# Minibinder interface review: egl-8

The target was 1-phosphatidylinositol 4,5-bisphosphate phosphodiesterase beta egl-8, from Rhabditida.

Target sequence: MAKEFQFNWRPNVPTLLQHGSIFDRYDDESTSLEVNALVKIDEYGFFLYWLVESRDAVVLDMGQIWEARPSGLPKDGRILFELEQKGPRETLEERTIWITHGQDLVNVQSFYLVAESVEVAKAWRIGINEIFATFEDSSRLPDDKSP

Starting minibinder sequence: MSRRRRRRRRERRFRNFFRKIAAALLKAALSGHSPEEVRRLARKAVKEAGSDHDDDDDDDDEGDEFEEFLEVLIHQLMDFLRFILERRRR

A model of the two together, with the target as the first chain:
Amino acid sequence: MAKEFQFNWRPNVPTLLQHGSIFDRYDDESTSLEVNALVKIDEYGFFLYWLVESRDAVVLDMGQIWEARPSGLPKDGRILFELEQKGPRETLEERTIWITHGQDLVNVQSFYLVAESVEVAKAWRIGINEIFATFEDSSRLPDDKSP
Amino acid sequence: MSRRRRRRRRERRFRNFFRKIAAALLKAALSGHSPEEVRRLARKAVKEAGSDHDDDDDDDDEGDEFEEFLEVLIHQLMDFLRFILERRRR
């Protein structure tokens, strides 16, 4: 009988992230809010993904996500107005996850996920950063030829 | 313990290796490659990563089991990505 190849190599992705949470999403160029996006991470922690209008999907490589941290208020007043209609302003910063990502050293893009509660936003930031802790950090040194 | 630290280091290496395979599959799928081309690129990525550790020893039993596991993982990842991305063709 062949030996079973079994290592505990999977990160512990919290069930909340695997089942997904509802976010409202915008980026620095948005003039209107993308509402009710169900955002998920797979059980292996490889991808962050969600479905957009017309059934398209956005799938991001977790290895290309650089930061997931709290955000200040939206700079665009139209986005802020929409968010204030959906929930209390006093929790807005704590409910917002600022995600930065990019494929190379030239471009880093941002988008923002606004959770239904502070607790959800906190759980996602913690879970994402736990996934980051499983990455090999020395492979992210681009300084020999870059910046 | 030294043994516990060594095990965690090995687990981290596997996670990063598998993550790189998953990233290559996503990149190929997003570039509009056919399923056959995506599978070919996945096999190439696995082969190249394995050759980094190919010190040409005589014992390949662990390597064979590892390759079989990788083929299963690639199949599962391709199914996931196809399921998620297939709506882009509508």

All structures and binding effects here were computed rather than measured, and experiments might show otherwise.

## The binder's helices and the target's aromatic residues

The first step, E11Y, replaced a glutamate in binder helix 1 that lay against the target's Asn8. The variant was predicted to bind far worse than the starting design, which remained the incumbent. It could not be placed reliably on the target, so the tyrosine's contacts were unknown. A large, rigid ring may have been hard to accommodate beside this target loop.

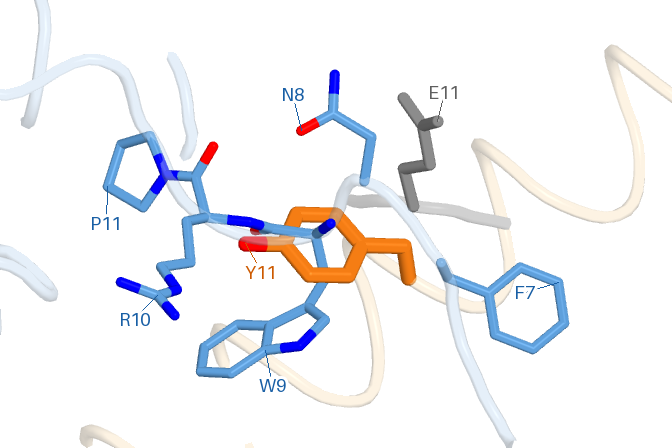
Close-up of E11Y overlaid on the incumbent's pose, with the old side chain in gray, the new one in orange and target residues Phe7 to Pro11 in blue. Each close-up shows one of several predicted models, with close polar atoms joined by dashes; the text counts only contacts that most of the models share.

L77P changed a leucine in binder helix 3 that touched the target's Phe46. This substitution was predicted to destabilize the complex greatly, and no dependable binding geometry emerged. Proline lacks the backbone amide hydrogen that a helix uses for hydrogen bonding, so it probably distorted helix 3 as well as removing a hydrophobic contact.

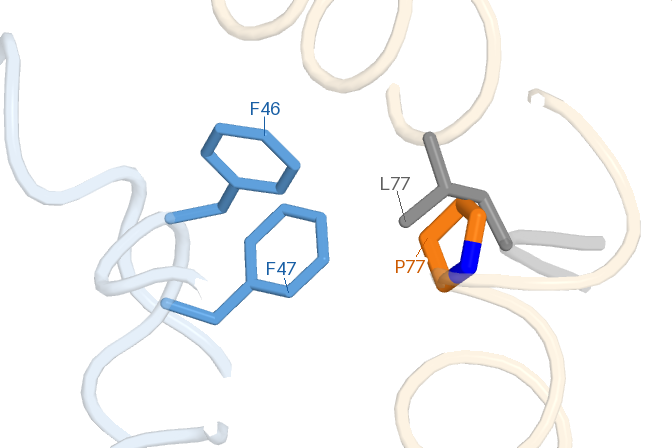
L77P overlaid on the incumbent's pose, with target Phe46 and Phe47.

The next step was A22L+E65W. The binder's Ala22, in helix 1, sat against target Phe46 and Phe47, while its Glu65, in helix 3, met target Lys3. The predicted effect was strongly negative, and the binder's position became uncertain. Leucine may have crowded the two rings, or tryptophan may have cost a favorable charge pairing with the lysine, but the step did not separate these possibilities.

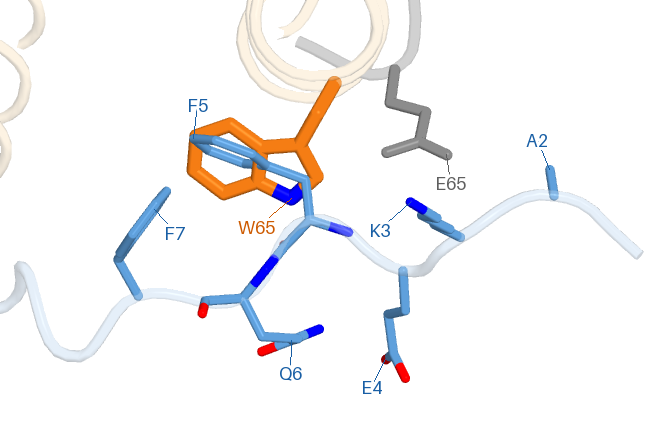
E65W overlaid on the incumbent's pose, with target residues Ala2 to Phe7.

Further along helix 3, I84Y replaced an isoleucine that rested on Tyr49 and Val59 in the target's strands. Binding was predicted to be much weaker. With no trustworthy placement to inspect, one plausible reading was that compact isoleucine fitted this surface, whereas the longer tyrosine needed more room and a partner for its hydroxyl.

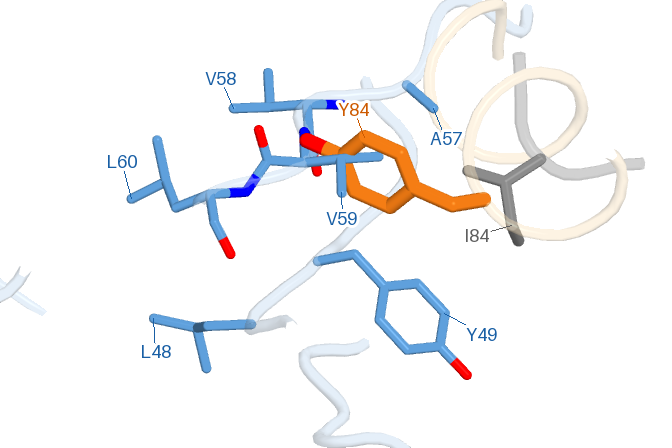
I84Y overlaid on the incumbent's pose, among target residues including Tyr49, Ala57 and Val59.

## The loop after helix 3 and the contact face of helix 1

R87D reversed a charge in the binder loop after helix 3, where the arginine only grazed target Arg55 and Asp56. The modelled interface deteriorated sharply, leaving no well-defined arrangement of the two chains. The loss of so light a contact seemed an insufficient explanation, and repulsion between the new carboxylate and target Asp56 may have mattered more.

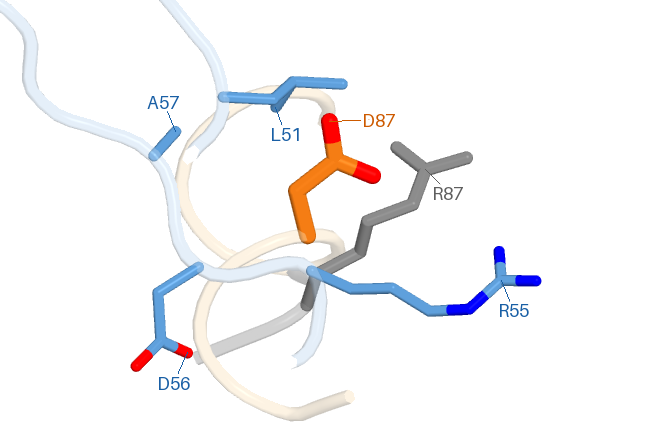
R87D overlaid on the incumbent's pose, with target Leu51, Arg55, Asp56 and Ala57.

In helix 1, R15W replaced an arginine that hydrogen-bonded to the backbone of target Asn8 and Trp9 and lay against target Trp9 and Thr134. This variant was predicted to bind far more weakly. The binder adopted a different pose, with the new tryptophan touching target Phe7, Trp9 and Phe46. Those aromatic contacts apparently could not make up for arginine's ability to donate hydrogen bonds to several backbone carbonyls at once.

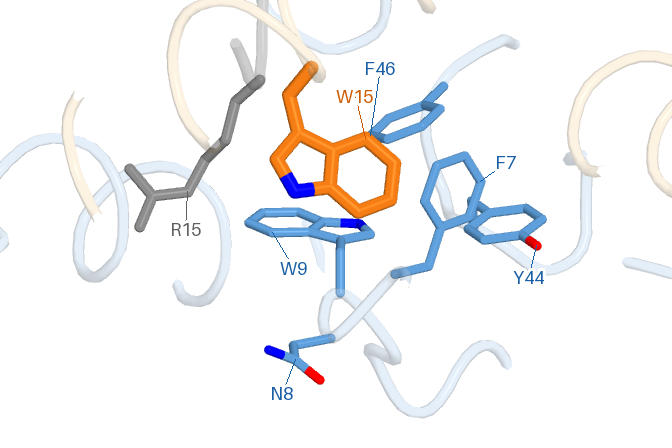
R15W with the old binder overlaid on the new pose, near target Phe7, Trp9 and Phe46.

A23V enlarged a helix 1 alanine that made only glancing contact with target Asp61. A large negative effect was predicted, and the model found no reliable way to seat the binder. Valine branches close to the backbone and favors helices less than alanine does, which may have contributed, but the contacts did not explain the size of the loss.

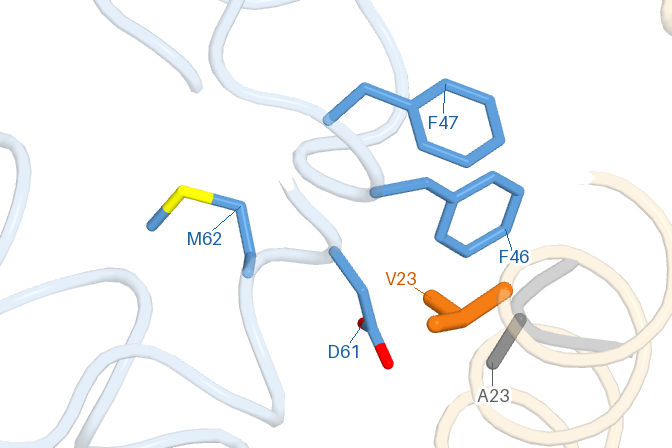
A23V overlaid on the incumbent's pose, with target Phe46, Phe47, Asp61 and Met62.

F18L exchanged the helix 1 phenylalanine that contacted target Trp9 and Phe46 for leucine. The variant was predicted to bind better and became the incumbent, so F18L was carried forward. Binder Leu18 kept both partners. Nearby, binder Phe14 gained a contact with target Trp9, while binder Arg10 lost its contact with target Phe7. The smaller side chain may have let the helix settle more comfortably around the tryptophan while keeping the patch hydrophobic.

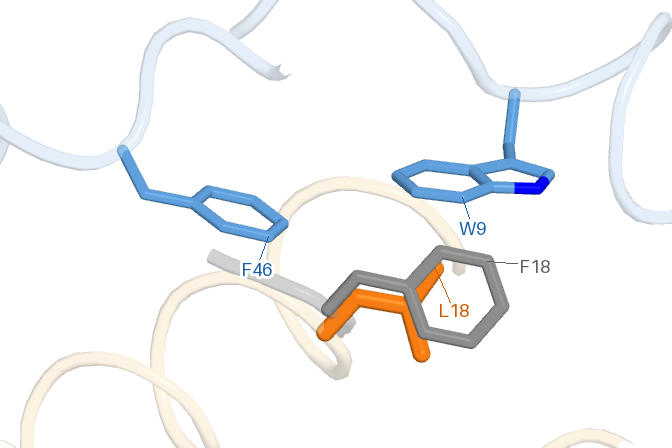
F18L beside target Trp9 and Phe46.

## Polar contacts and the neighboring aromatic patches

Q76A removed a helix 3 glutamine that formed a hydrogen bond with target Tyr44. Relative to the new incumbent, the substitution was predicted to destabilize the complex. The alanine made no persistent contact with the target, which suggested that glutamine's reach and polar amide had been useful here.

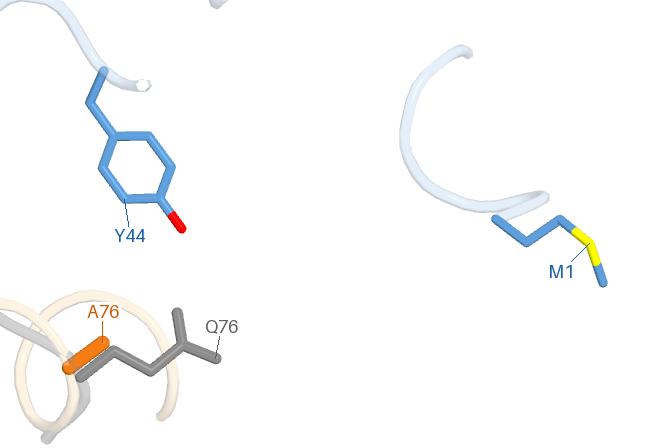
Q76A with target Met1 and Tyr44.

E11T+R87Y revisited two binder positions. In the incumbent, Glu11 of helix 1 no longer had a steady target contact, and the loop residue Arg87 now lay against target Leu51. The modelled interface improved, and both substitutions joined F18L in the incumbent. Binder Thr11 brushed target Asn8 and Trp9, and binder Tyr87 kept the contact with target Leu51. Threonine may have fitted where tyrosine had been too bulky, and an aromatic ring plausibly suited the target's leucine, though neither substitution could be credited alone. Position 87 evidently did not require a positive charge.

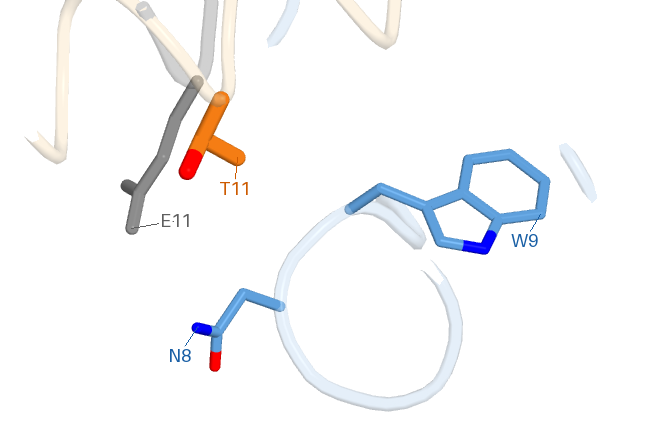
E11T beside target Asn8 and Trp9.

R15I+A23R altered helix 1 at two places. Binder Arg15 now hydrogen-bonded to the backbone of target Asn8, Trp9 and Thr134 and also touched target Phe135, while binder Ala23 skimmed target Asp61. The pair was predicted to bind much worse. In a shifted pose, the isoleucine retained only a contact with target Trp9, and the new arginine reached target Asp61 and Gln64. Binder Asn16 lost its hydrogen bond to the backbone of target Phe135, and binder Arg19 left target Gly63. Together with R15W, this suggested that binder Arg15 anchored two separate target segments, although A23R may have shared the blame.

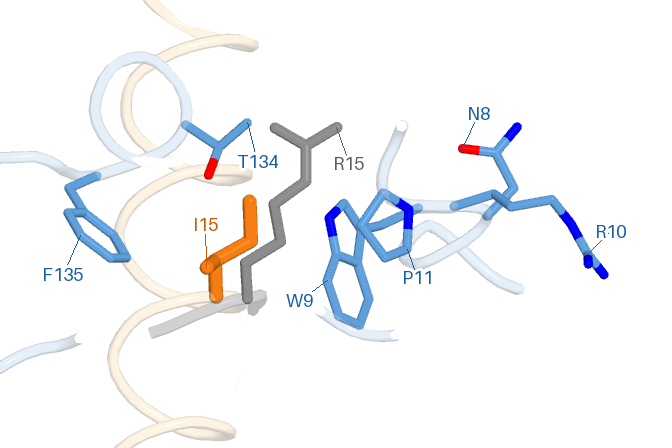
R15I with target residues Asn8 to Pro11, Thr134 and Phe135.

F14Y+F80L changed a ring on each contacting helix. Binder Phe14 touched target Phe5 and Trp9, and binder Phe80 touched target Asp42, Phe47 and Tyr49. The predicted effect was large and negative. The binder took up a different pose, with Tyr14 against target Phe7, Trp9 and Phe135, and Leu80 against target Phe47, Tyr49 and Val59. A hydroxyl may have been unwelcome in the first hydrophobic patch, or leucine may have covered the second less well.

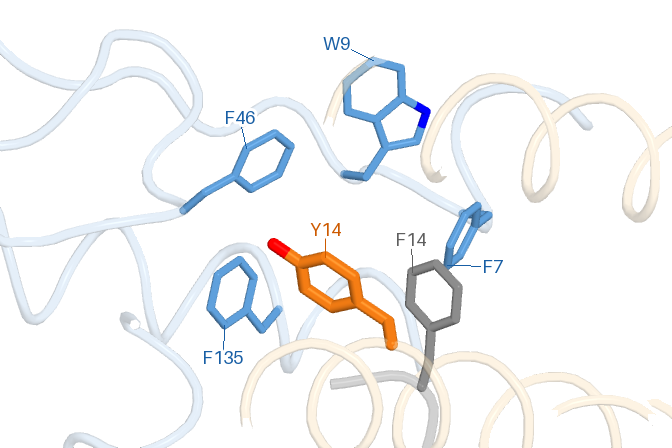
F14Y with the old binder overlaid on the new pose, near target Phe7, Trp9, Phe46 and Phe135.

## The rim and the flanking loops

D79R reversed the charge of a helix 3 aspartate that had no regular partner on the target. The complex was predicted to be strongly destabilized, and its geometry could not be assigned with confidence. Direct contacts offered no explanation, though a change in the binder's own charge balance was one possibility.

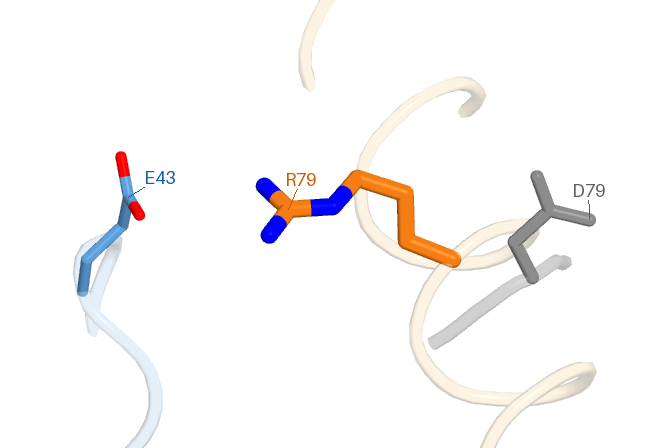
D79R with target Glu43.

K20R swapped one basic residue for another at a helix 1 position with no lasting target contact. The variant was predicted to bind more weakly than the incumbent. Arginine found no steady partner either, so the contacts left this result unexplained.

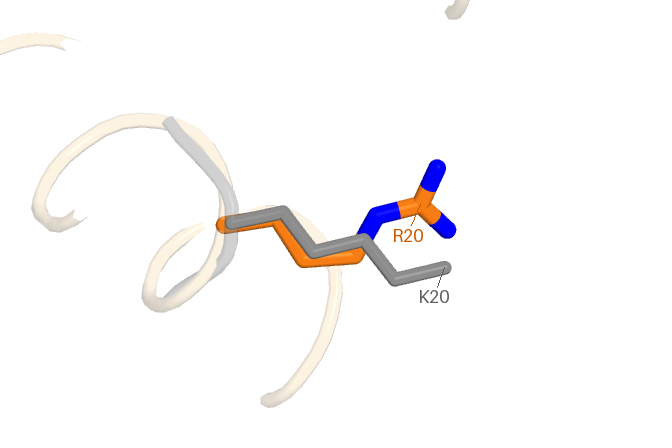
K20R, with no target residue close enough to be drawn.

E62D+F69L shortened two binder side chains. The loop residue Glu62 hydrogen-bonded to the backbone of target Met1 and Ala2, and Phe69 in helix 3 lay against target Phe5 and Trp9. The modelled interface deteriorated. Neither replacement kept a steady target contact, probably because each fell short despite preserving the charge or hydrophobic character of the original. Their separate costs were unknown.

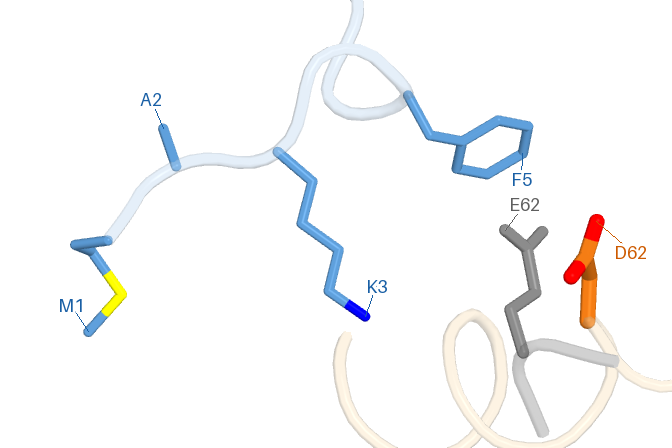
E62D with target Met1, Ala2, Lys3 and Phe5.

E62A+R88L changed the binder loops on either side of helix 3. Binder Glu62 held the target's first two residues, while binder Arg88 hydrogen-bonded to the backbone of target Ser54, touched target Arg55 and formed a salt bridge with target Asp56. Much weaker binding was predicted. The pose shifted, the alanine had no steady contact, and the leucine lay on target Ala57 and Val59. Binder Arg19 gained a salt bridge with target Asp61, but binder Arg15 and Asn16 lost their hydrogen bonds to target Thr134 and Phe135, respectively. Removing polar attachments at both ends of the helix may have allowed the binder to slide.

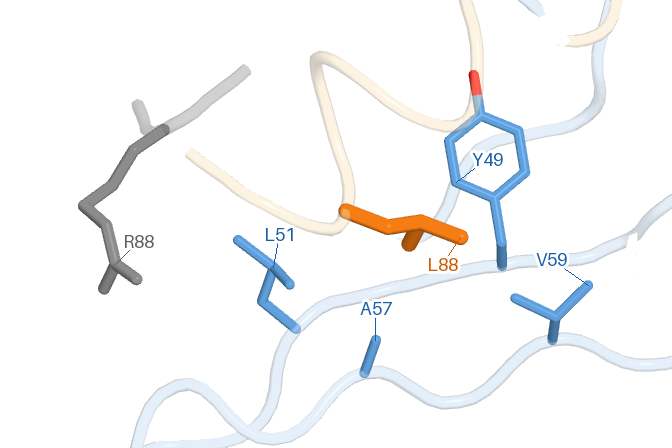
R88L with the old binder overlaid on the new pose, near target Tyr49, Leu51, Ala57 and Val59.

N16S+D60E involved binder Asn16 in helix 1, which touched target Phe135 and hydrogen-bonded to its backbone, and binder Asp60, a loop residue without a steady target contact. Predicted binding was essentially unchanged, and the incumbent was kept. The serine bonded to the backbone of target Glu136 instead, while the glutamate remained unengaged. Binder Arg12, Phe14 and Arg15 gained contacts with target Thr134, Glu4 and Pro11, respectively. The new interactions seemed roughly to balance those lost.

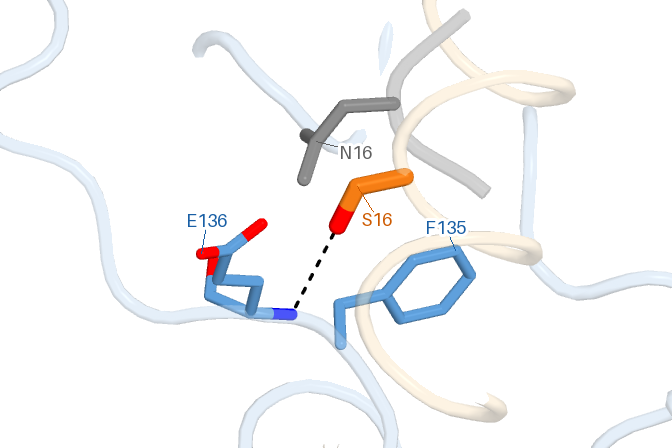
N16S beside target Phe135 and Glu136.

A22F+R88S replaced the helix 1 alanine facing target Phe46 and Phe47, along with the loop arginine that engaged target Ser54, Arg55 and Asp56. The variant was predicted to bind far worse. The phenylalanine kept both aromatic partners and the serine hydrogen-bonded to the backbone of target Ala57, but the pose shifted. Although binder Arg15 and Arg19 gained interactions, binder Leu26, Leu77 and Leu81 lost contact with target Asp61, Phe46 and Phe47, respectively. The added ring may have wedged helix 3 away from the target's phenylalanines, and losing the salt bridge to target Asp56 could also have contributed.

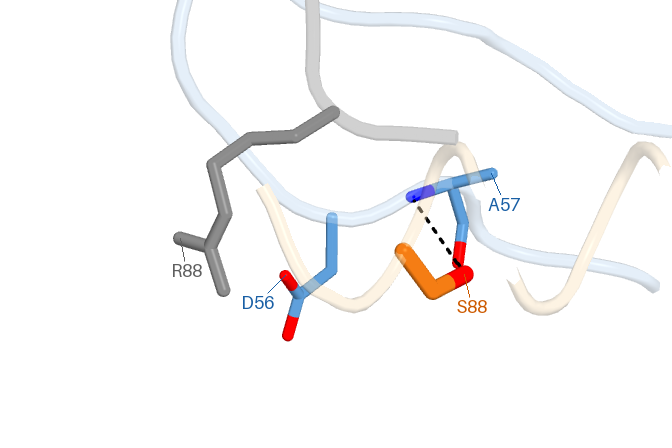
R88S with the old binder overlaid on the new pose, near target Asp56 and Ala57.

## The interface as a whole

The best design carried E11T+F18L+R87Y. It was predicted to bind better than the starting design, and its interface was modelled with confidence.

Final sequence: MSRRRRRRRRTRRFRNFLRKIAAALLKAALSGHSPEEVRRLARKAVKEAGSDHDDDDDDDDEGDEFEEFLEVLIHQLMDFLRFILEYRRR

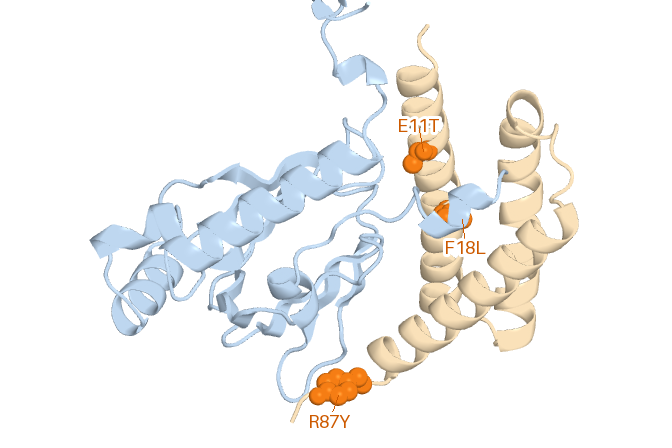
The whole final complex, with the target in pale blue, the binder in pale orange and the side chains that differ from the start as orange spheres.

The predictions favored a closely fitted hydrophobic face over target Phe5, Trp9, Phe46, Phe47, Tyr49 and Val59. The binder supplied it through Phe14, Leu18, Ala22 and Leu26 on helix 1 and Phe69, Leu77, Phe80, Leu81, Ile84 and Leu85 on helix 3. Extra bulk was often unhelpful: leucine was preferred to phenylalanine at position 18, isoleucine to tyrosine at 84, and alanine to valine at the neighboring position 23. The case for alanine at 22 and phenylalanine at 14, 69 and 80 rested on paired substitutions only.

Around that face, the predictions favored polar side chains long enough to reach their partners. The clearest were binder Arg15, bridging the backbone of target Asn8, Trp9 and Thr134, and binder Gln76, bonded to target Tyr44. Paired steps also supported binder Glu62 at the target's N-terminus, binder Arg88 at target Asp56, and the binder's Thr11 together with Tyr87. The changes to avoid, by these predictions, included proline within helix 3, tyrosine at binder position 11, aspartate at 87 and hydrophobic replacements for Arg15. Even binder positions without steady target contacts called for care, since arginine at either 20 or 79 was predicted to weaken binding.